Changing a nanobody against a Bifidobacterium PIN domain protein

The starting design is a nanobody (VHH) that sits against helices of its target, a PIN domain-containing protein from Bifidobacterium. All structures and binding outcomes here are computed, and none has been measured.

Target sequence: MVKLLFDTNILLDLCNANRAPFHQDSLDLLGRCVRRGDVEMMVCVASLNDVYYVLRRHYGSERQARQYVGKLMELFDVRPLLPRHARRSLASDEPDFEDGLIRAVAEDAGVDVIVSRDGAAFAGSSIPRKTARECLEAML

Starting nanobody: EVQLVESGGGLVQPGRSLTLSCAASGFTSPILGSGWYRQAPGKQRELVAAIVLGFTSYADSVKGRFTISRDNAKNSIYLQMNSLRPEDTALYYCAAIDRKTRRQYWGQGTQVTVSS

Here is the predicted structure of the unmutated complex.
């Protein structure tokens, strides 16, 4: 069982066709993961809030934003964000506090790869970071 | 019993269009994902298009020409194939994944032949 955690921007890429070419990469990865059946796809619960906010503004529709969040919750294992994750993020040197939260959640969940386009965000992490395309090329 | 029944294949000239249909029945839970695959003689089966809860993806060779869609009310999956090329000649299979069991089911296929 391969465990992938998707960061907020990969989820936004998935939900917005205007984010080409990353939109297509994210769709291709999603399809591959579902077809394999041996991939556990995860997201941090905090990412859902951020996705909701961005999509609500993008589509101008409360209903559409909630529909996308609902689809993501059906597809992904939604991982909790707990006070210990915040403490771990404060104690580390990621460029962005949120990236430290995501790393801490990924560590607790035993994640094999963080899926993200931001290489710098996770450069210090023991968990490898790959783009959606890199995950596809690695023959997930 | 789960059944996927494809239709809409046939012989067509290059540059023309076809719509493939897949009628799904017997699923015990909602379909999580579905797709169209194709297999040309002597080649491995390849994914053409997939749709997972409204999220769609396509093989590079068909992007911009083919469109997958789903009608939940009719429990049907469609593949609109435009600007057909001889290289699209293949046996086309519908596949769908049961949400709860995560089992993938296959249709028996419909032939598409693109020739002058």
């Amino acid at each position: 069982m391969v465990k992938l955690l998707f960061d907020t921007n990969i989820l936004l890429d998935l939900c917005n066709a205007n984010r080409a070419p990353f939109h297509q990469d994210s769709l291709d990865l999603l399809g591959r993961c579902v077809r394999r059946g041996d991939v556990e796809m995860m997201v941090c619960v905090a990412s859902l809030n951020d996705v909701y906010y961005v999509l609500r503004r993008h589509y101008g529709s409360e209903r559409q934003a909630r529909q996308y969040v609902g689809k993501l919750m059906e597809l992904f294992d939604v991982r909790p964000l707990l006070p210990r994750h915040a403490r771990r993020s404060l104690a580390s040197d990621e460029p962005d506090f949120e990236d430290g939260l995501i790393r801490a959640v990924a560590e607790d969940a035993g994640v094999d790869v963080i899926v993200s386009r931001d290489g710098a965000a996770f450069a210090g992490s023991s968990i490898p970071r790959k783009t959606a395309r890199e995950c596809l090329e690695a023959m997930l | 019993e789960v059944q996927l029944v494809e239709s809409g294949g046939g012989l067509v000239q290059p540059g023309r269009s076809l719509t493939l249909s897949c009628a799904a029945s017997g699923f015990t839970s909602p379909i999580l994902g579905s797709g169209w695959y194709r297999q040309a003689p002597g080649k491995q089966r390849e994914l053409v298009a997939a749709i997972v809860l409204g999220f769609t993806s396509y093989a590079d060779s068909v992007k911009g020409r083919f469109t997958i869609s789903r009608d939940n009310a009719k429990n049907s999956i469609y593949l609109q194939m435009n600007s057909l090329r001889p290289e699209d000649t293949a046996l086309y299979y519908c596949a769908a994944i049961d949400r709860k069991t995560r089992r993938q089911y296959w249709g028996q296929g419909t032939q598409v032949t693109v020739s002058s």

Residues are numbered sequentially along each chain, without an antibody scheme. The binder's CDR2 loop sets F55 into a largely hydrophobic pocket, with V52 and L53 alongside. Binder L32 in CDR1 and I97 in CDR3 rest on target V34, while binder R99 pairs with target E74. Framework residues Y37 and L47 meet target R35.

1. Is predicted binding to the target increased, decreased or unchanged by T56->Y?

Result: Decreased. Binder T56, in CDR2, only grazes target L27. The tyrosine design cannot be placed reliably on the target, and so faint an original contact does not explain why. The starting design remains the current lead.

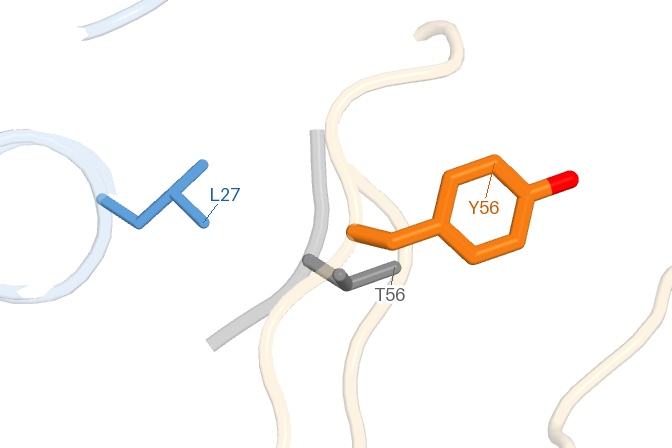
T56->Y beside target L27, with the old side chain in gray, the new one in orange and the target in blue. Each close-up shows one of several predicted models, with close polar atoms joined by dashes; some don't hold up in repeat predictions, and the text doesn't count them.

2. Is the R99->Y design affinity-enhancing, affinity-reducing or neutral in the model?

Result: Affinity-reducing, by prediction, so the change is dropped. Binder R99, in CDR3, lies against target E74 and forms a salt bridge with it. Tyrosine has no positive charge to offer that acidic side chain, which may be why no dependable binding arrangement emerges.

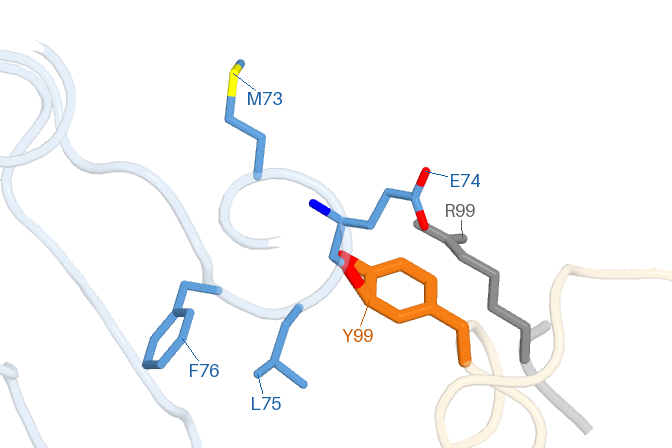
R99->Y with target M73, E74, L75 and F76.

3. Is the expected effect of L32->I on interface affinity enhancing, neutral or detrimental?

Result: Detrimental, and the current lead stands. Binder L32 touches target V34, whereas the isoleucine design has no clear placement. The two side chains are equally large and both hydrophobic, so isoleucine's branching close to the backbone may be a poor fit here.

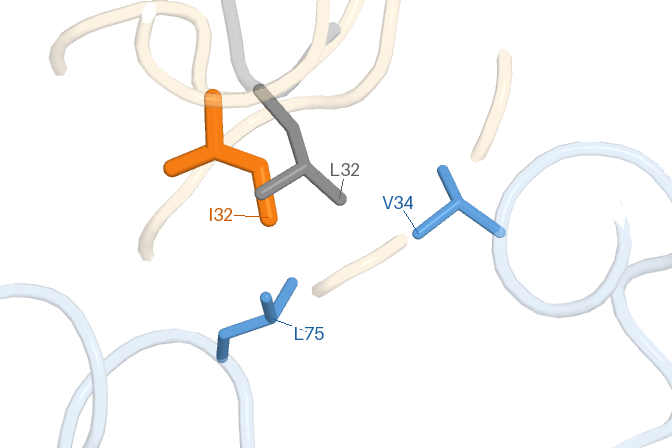
L32->I with target V34 and L75.

4. Is L32->P/L53->I harmful or helpful to the modelled complex?

Result: Harmful, and neither change is kept. In the current lead, binder L32 meets target V34, while binder L53 leans on target E74 and L75 and makes a backbone hydrogen bond to K71. The new design's position is uncertain. Proline could distort CDR1, but its effect cannot be separated from that of the isoleucine.

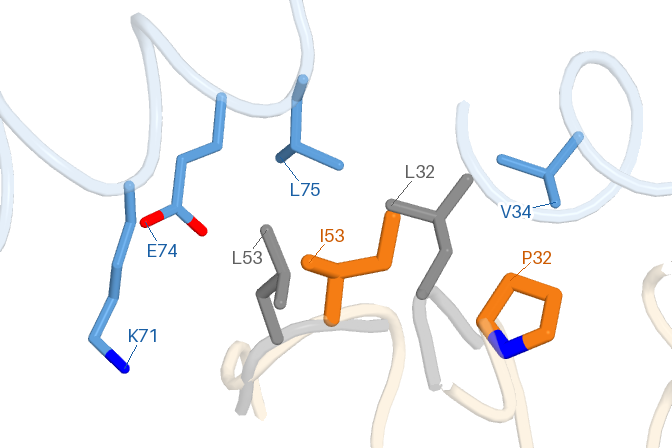
L32->P/L53->I with target V34, K71, E74 and L75.

5. True or false: G54->F/F55->L is predicted to make the nanobody a weaker binder?

Result: True, and the pair is discarded. Binder G54 just brushes target K71, but its neighbor F55 nestles among target L14, C15, L27, L30, Y68, K71 and L75. Moving the aromatic ring one place along CDR2 yields no convincing complex. An underfilled pocket or the loss of glycine's flexibility could be responsible.

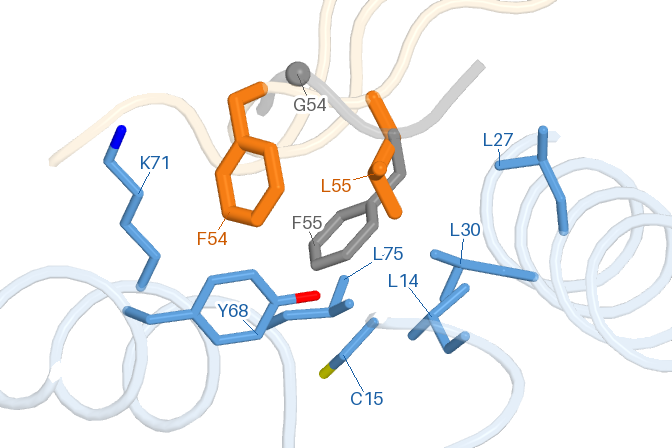
G54->F/F55->L among target L14, C15, L27, L30, Y68, K71 and L75.

6. Does F55->L/I97->V leave computed binding increased, decreased or unchanged?

Result: Decreased, so the current lead holds. Both binder side chains shrink, F55 in the pocket and I97 against target V34 and R35, and no reliable fit is found. Suspicion falls on F55->L, shared with the previous design, though neither design isolates it.

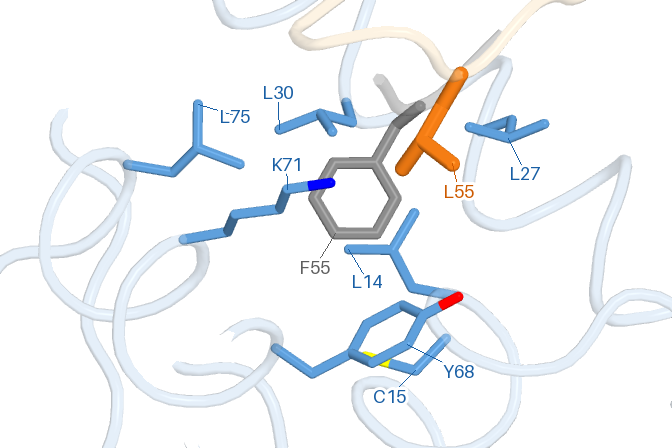
F55->L with target residues including L14, L30, Y68 and L75.

7. How does F55->V classify: affinity-enhancing, affinity-reducing or neutral?

Result: Predicted to be affinity-reducing, and not kept. This time the binder's pocket residue changes alone, and the model no longer settles on a placement. Valine is hydrophobic, but probably too short to reach across target L14, C15, Y68 and L75 as the ring does.

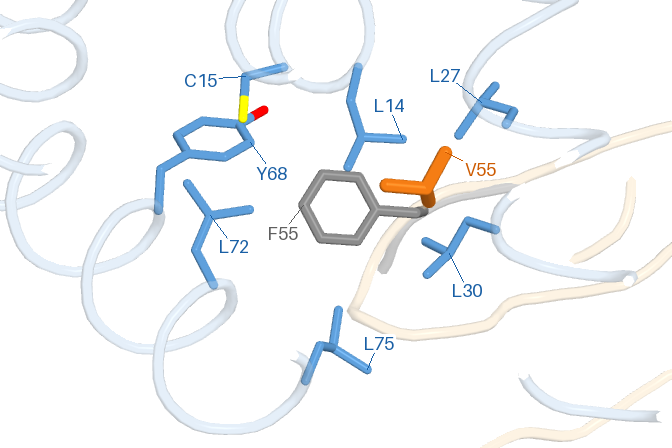
F55->V laid onto the earlier design's pose, with target L14, C15, L27, L30, Y68, L72 and L75.

8. Is G54->E enhancing, neutral or detrimental for modelled affinity?

Result: Detrimental, so glycine stays. Binder G54 sits at the edge of contact with target K71, where a glutamate might in principle form a salt bridge, yet no trustworthy complex results. The loop may need a backbone shape that glycine adopts more easily.

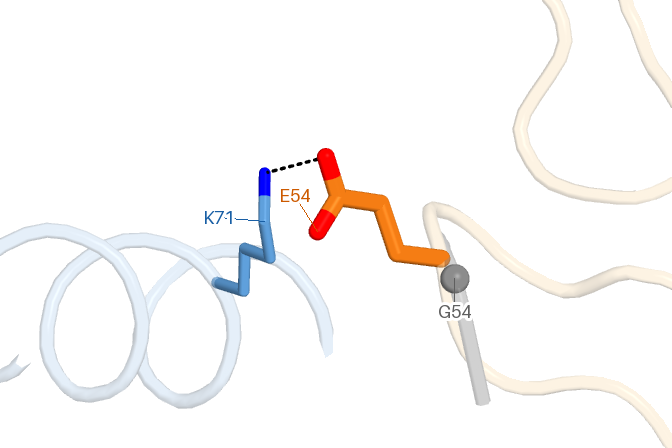
G54->E beside target K71.

9. Does V52->W/R99->N help or harm the complex?

Result: It is predicted to harm it, and the current lead is unchanged. Binder V52 contacts target L30, V34 and L75, and binder R99 supplies the salt bridge to target E74. The new contacts are unresolved. Tryptophan may be too bulky, or losing arginine's charge may be enough.

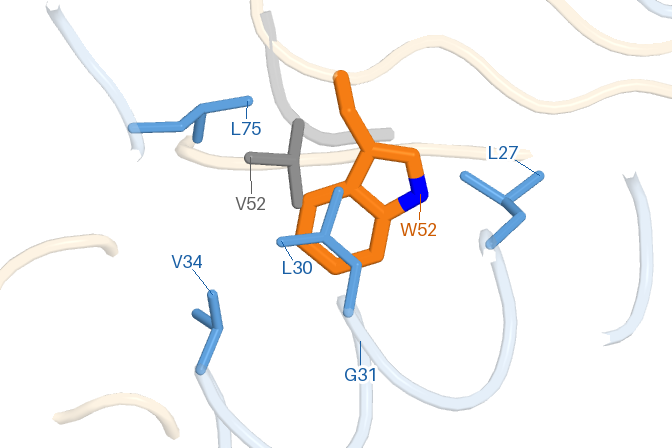
V52->W with target L27, L30, G31, V34 and L75.

10. True or false: L53->R/I97->T weakens expected binding?

Result: True, and both changes are set aside. Binder L53, against target E74 and L75, and binder I97, against target V34 and R35, both give way to more polar residues. The design finds no definite seat, perhaps because hydrophobic contact suffers at one or both sites.

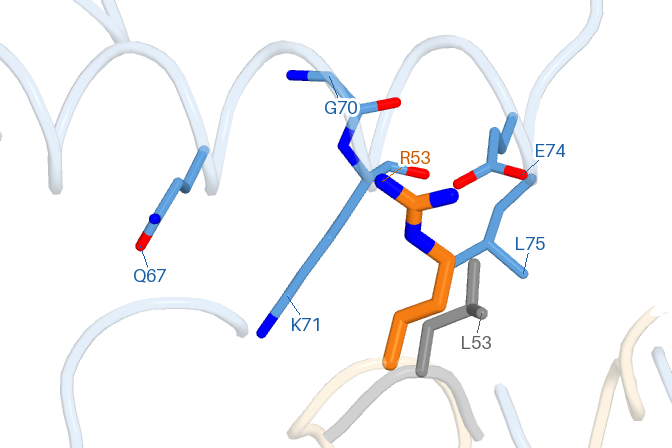
L53->R laid onto the earlier design's pose, with target Q67, G70, K71, E74 and L75.

11. With L53->R alone, is predicted binding increased, decreased or unchanged?

Result: Decreased, leaving the starting design as the current lead. Binder L53 lies by target K71, E74 and L75, and with arginine there the complex is poorly defined. Although target E74 offers an opposite charge, a long cationic side chain may be crowded here or repelled by K71.

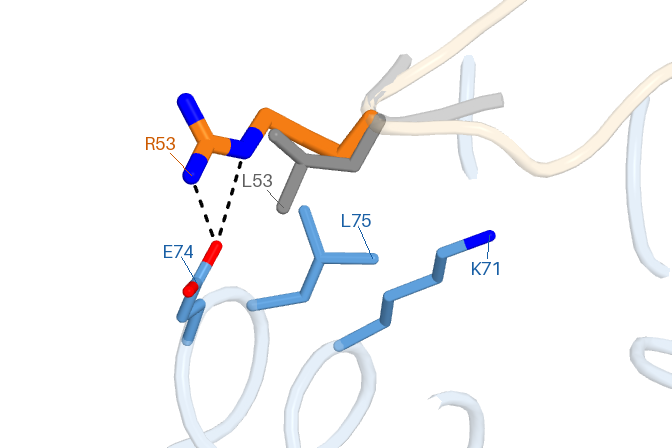
L53->R with target K71, E74 and L75.

12. Is V52->Y/I97->V affinity-enhancing, affinity-reducing or neutral?

Result: Affinity-enhancing by a large predicted margin, and this design becomes the current lead. Binder Y52 keeps target L30 and V34, gives up L75, and adds contact with G31 and a hydrogen bond to R35. Binder V97 retains target V34 but leaves R35. Elsewhere, binder R102 now reaches target G37 and hydrogen bonds to the backbone of C33 and V39, while binder F55 loses target L27 and binder K63 loses target Q24. Target G31, having no side chain, plausibly leaves room for a flat ring, but neither change can be credited alone.

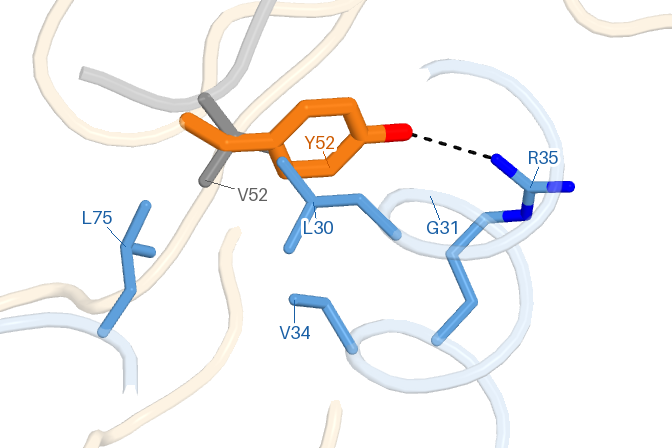
V52->Y with target L30, G31, V34, R35 and L75.

13. What is the computed effect of L32->W on affinity: enhancing, neutral or detrimental?

Result: Enhancing, so the change joins the current lead. Before the change, binder L32 touches target V34 and L75. Tryptophan keeps both and extends to target M41, on a strand. The broader hydrophobic contact seems to outweigh the loss of binder R102's hydrogen bond to target C33.

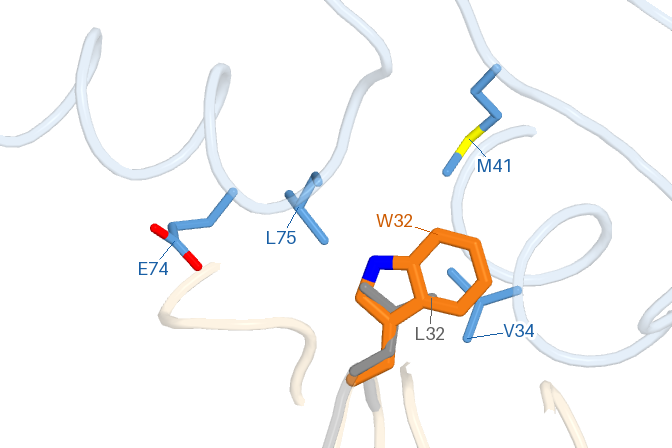
L32->W with target V34, M41, E74 and L75.

14. Is F55->K harmful or helpful to the predicted complex?

Result: Very harmful, and phenylalanine is retained. In the current lead, binder F55 is surrounded by target L14, C15, L30, Y68, K71 and L75. The lysine design has no credible placement, probably because burying a charge among mostly nonpolar side chains is costly.

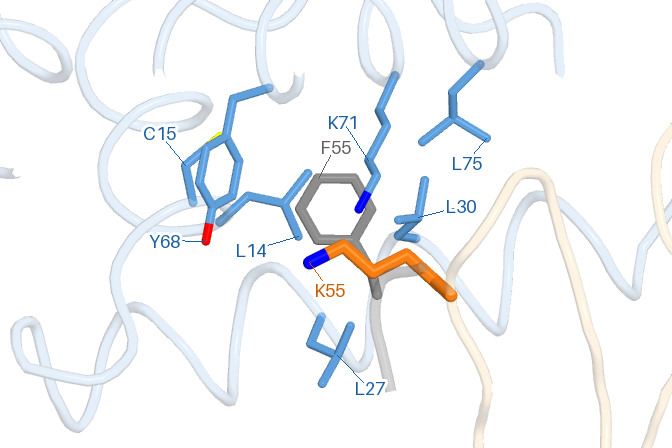
F55->K among target L14, C15, L27, L30, Y68, K71 and L75.

15. True or false: L53->G makes the nanobody a weaker binder?

Result: False, it is predicted to bind more strongly, and the change is kept. Binder L53 rests on target E74 and L75, while glycine only skims these and K71. Binder framework residue R70 gains a salt bridge to target E74, and binder R99 stops packing against that glutamate. Removing the leucine may clear the way for the new charge pair or let CDR2 relax.

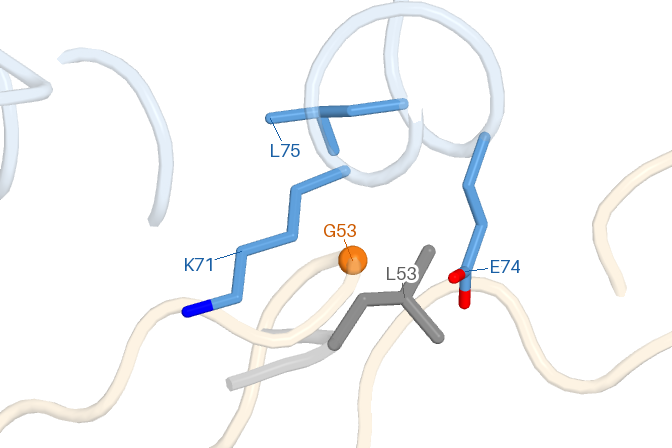
L53->G with target K71, E74 and L75.

The best design overall carries L32->W/V52->Y/L53->G/I97->V. It is predicted to bind far better than the starting design, and its interface is modelled with confidence.

Final nanobody: EVQLVESGGGLVQPGRSLTLSCAASGFTSPIWGSGWYRQAPGKQRELVAAIYGGFTSYADSVKGRFTISRDNAKNSIYLQMNSLRPEDTALYYCAAVDRKTRRQYWGQGTQVTVSS

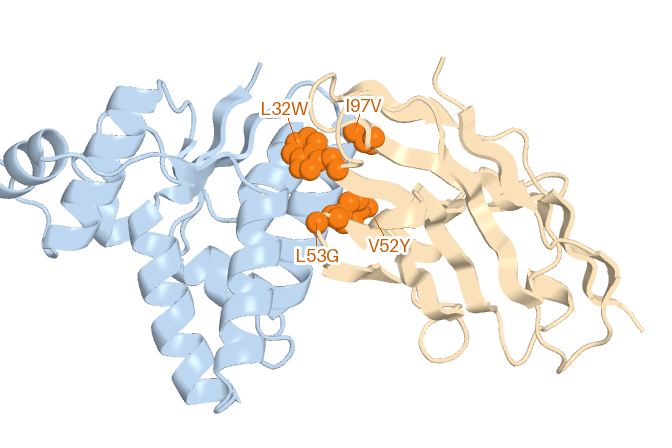
The whole final complex, with the target in pale blue, the binder in pale orange and the side chains that differ from the start as orange spheres.

What does this target want from a binder?

The predictions favor aromatic side chains on its hydrophobic surface: binder F55 in the pocket lined by target L14, C15, Y68, K71, L72 and L75, and binder W32 across target V34, M41 and L75, with a hydrogen bond to the L75 backbone. Binder Y52 and V97 are favored as a pair, both touching target V34, with the tyrosine also covering target L30 and G31 and hydrogen bonding to R35.

Around this core, the models favor glycine at binder positions 53 and 54 and place arginines at the polar contacts. Binder R70 pairs with target E74, binder R99 hydrogen bonds to the backbone of target E74 and L75, and binder R102 does so with the backbone of target V39.

On the binder, the predictions argue against a small or charged residue at 55, isoleucine at 32, arginine at 53, glutamate at 54, and tyrosine at 56 or 99.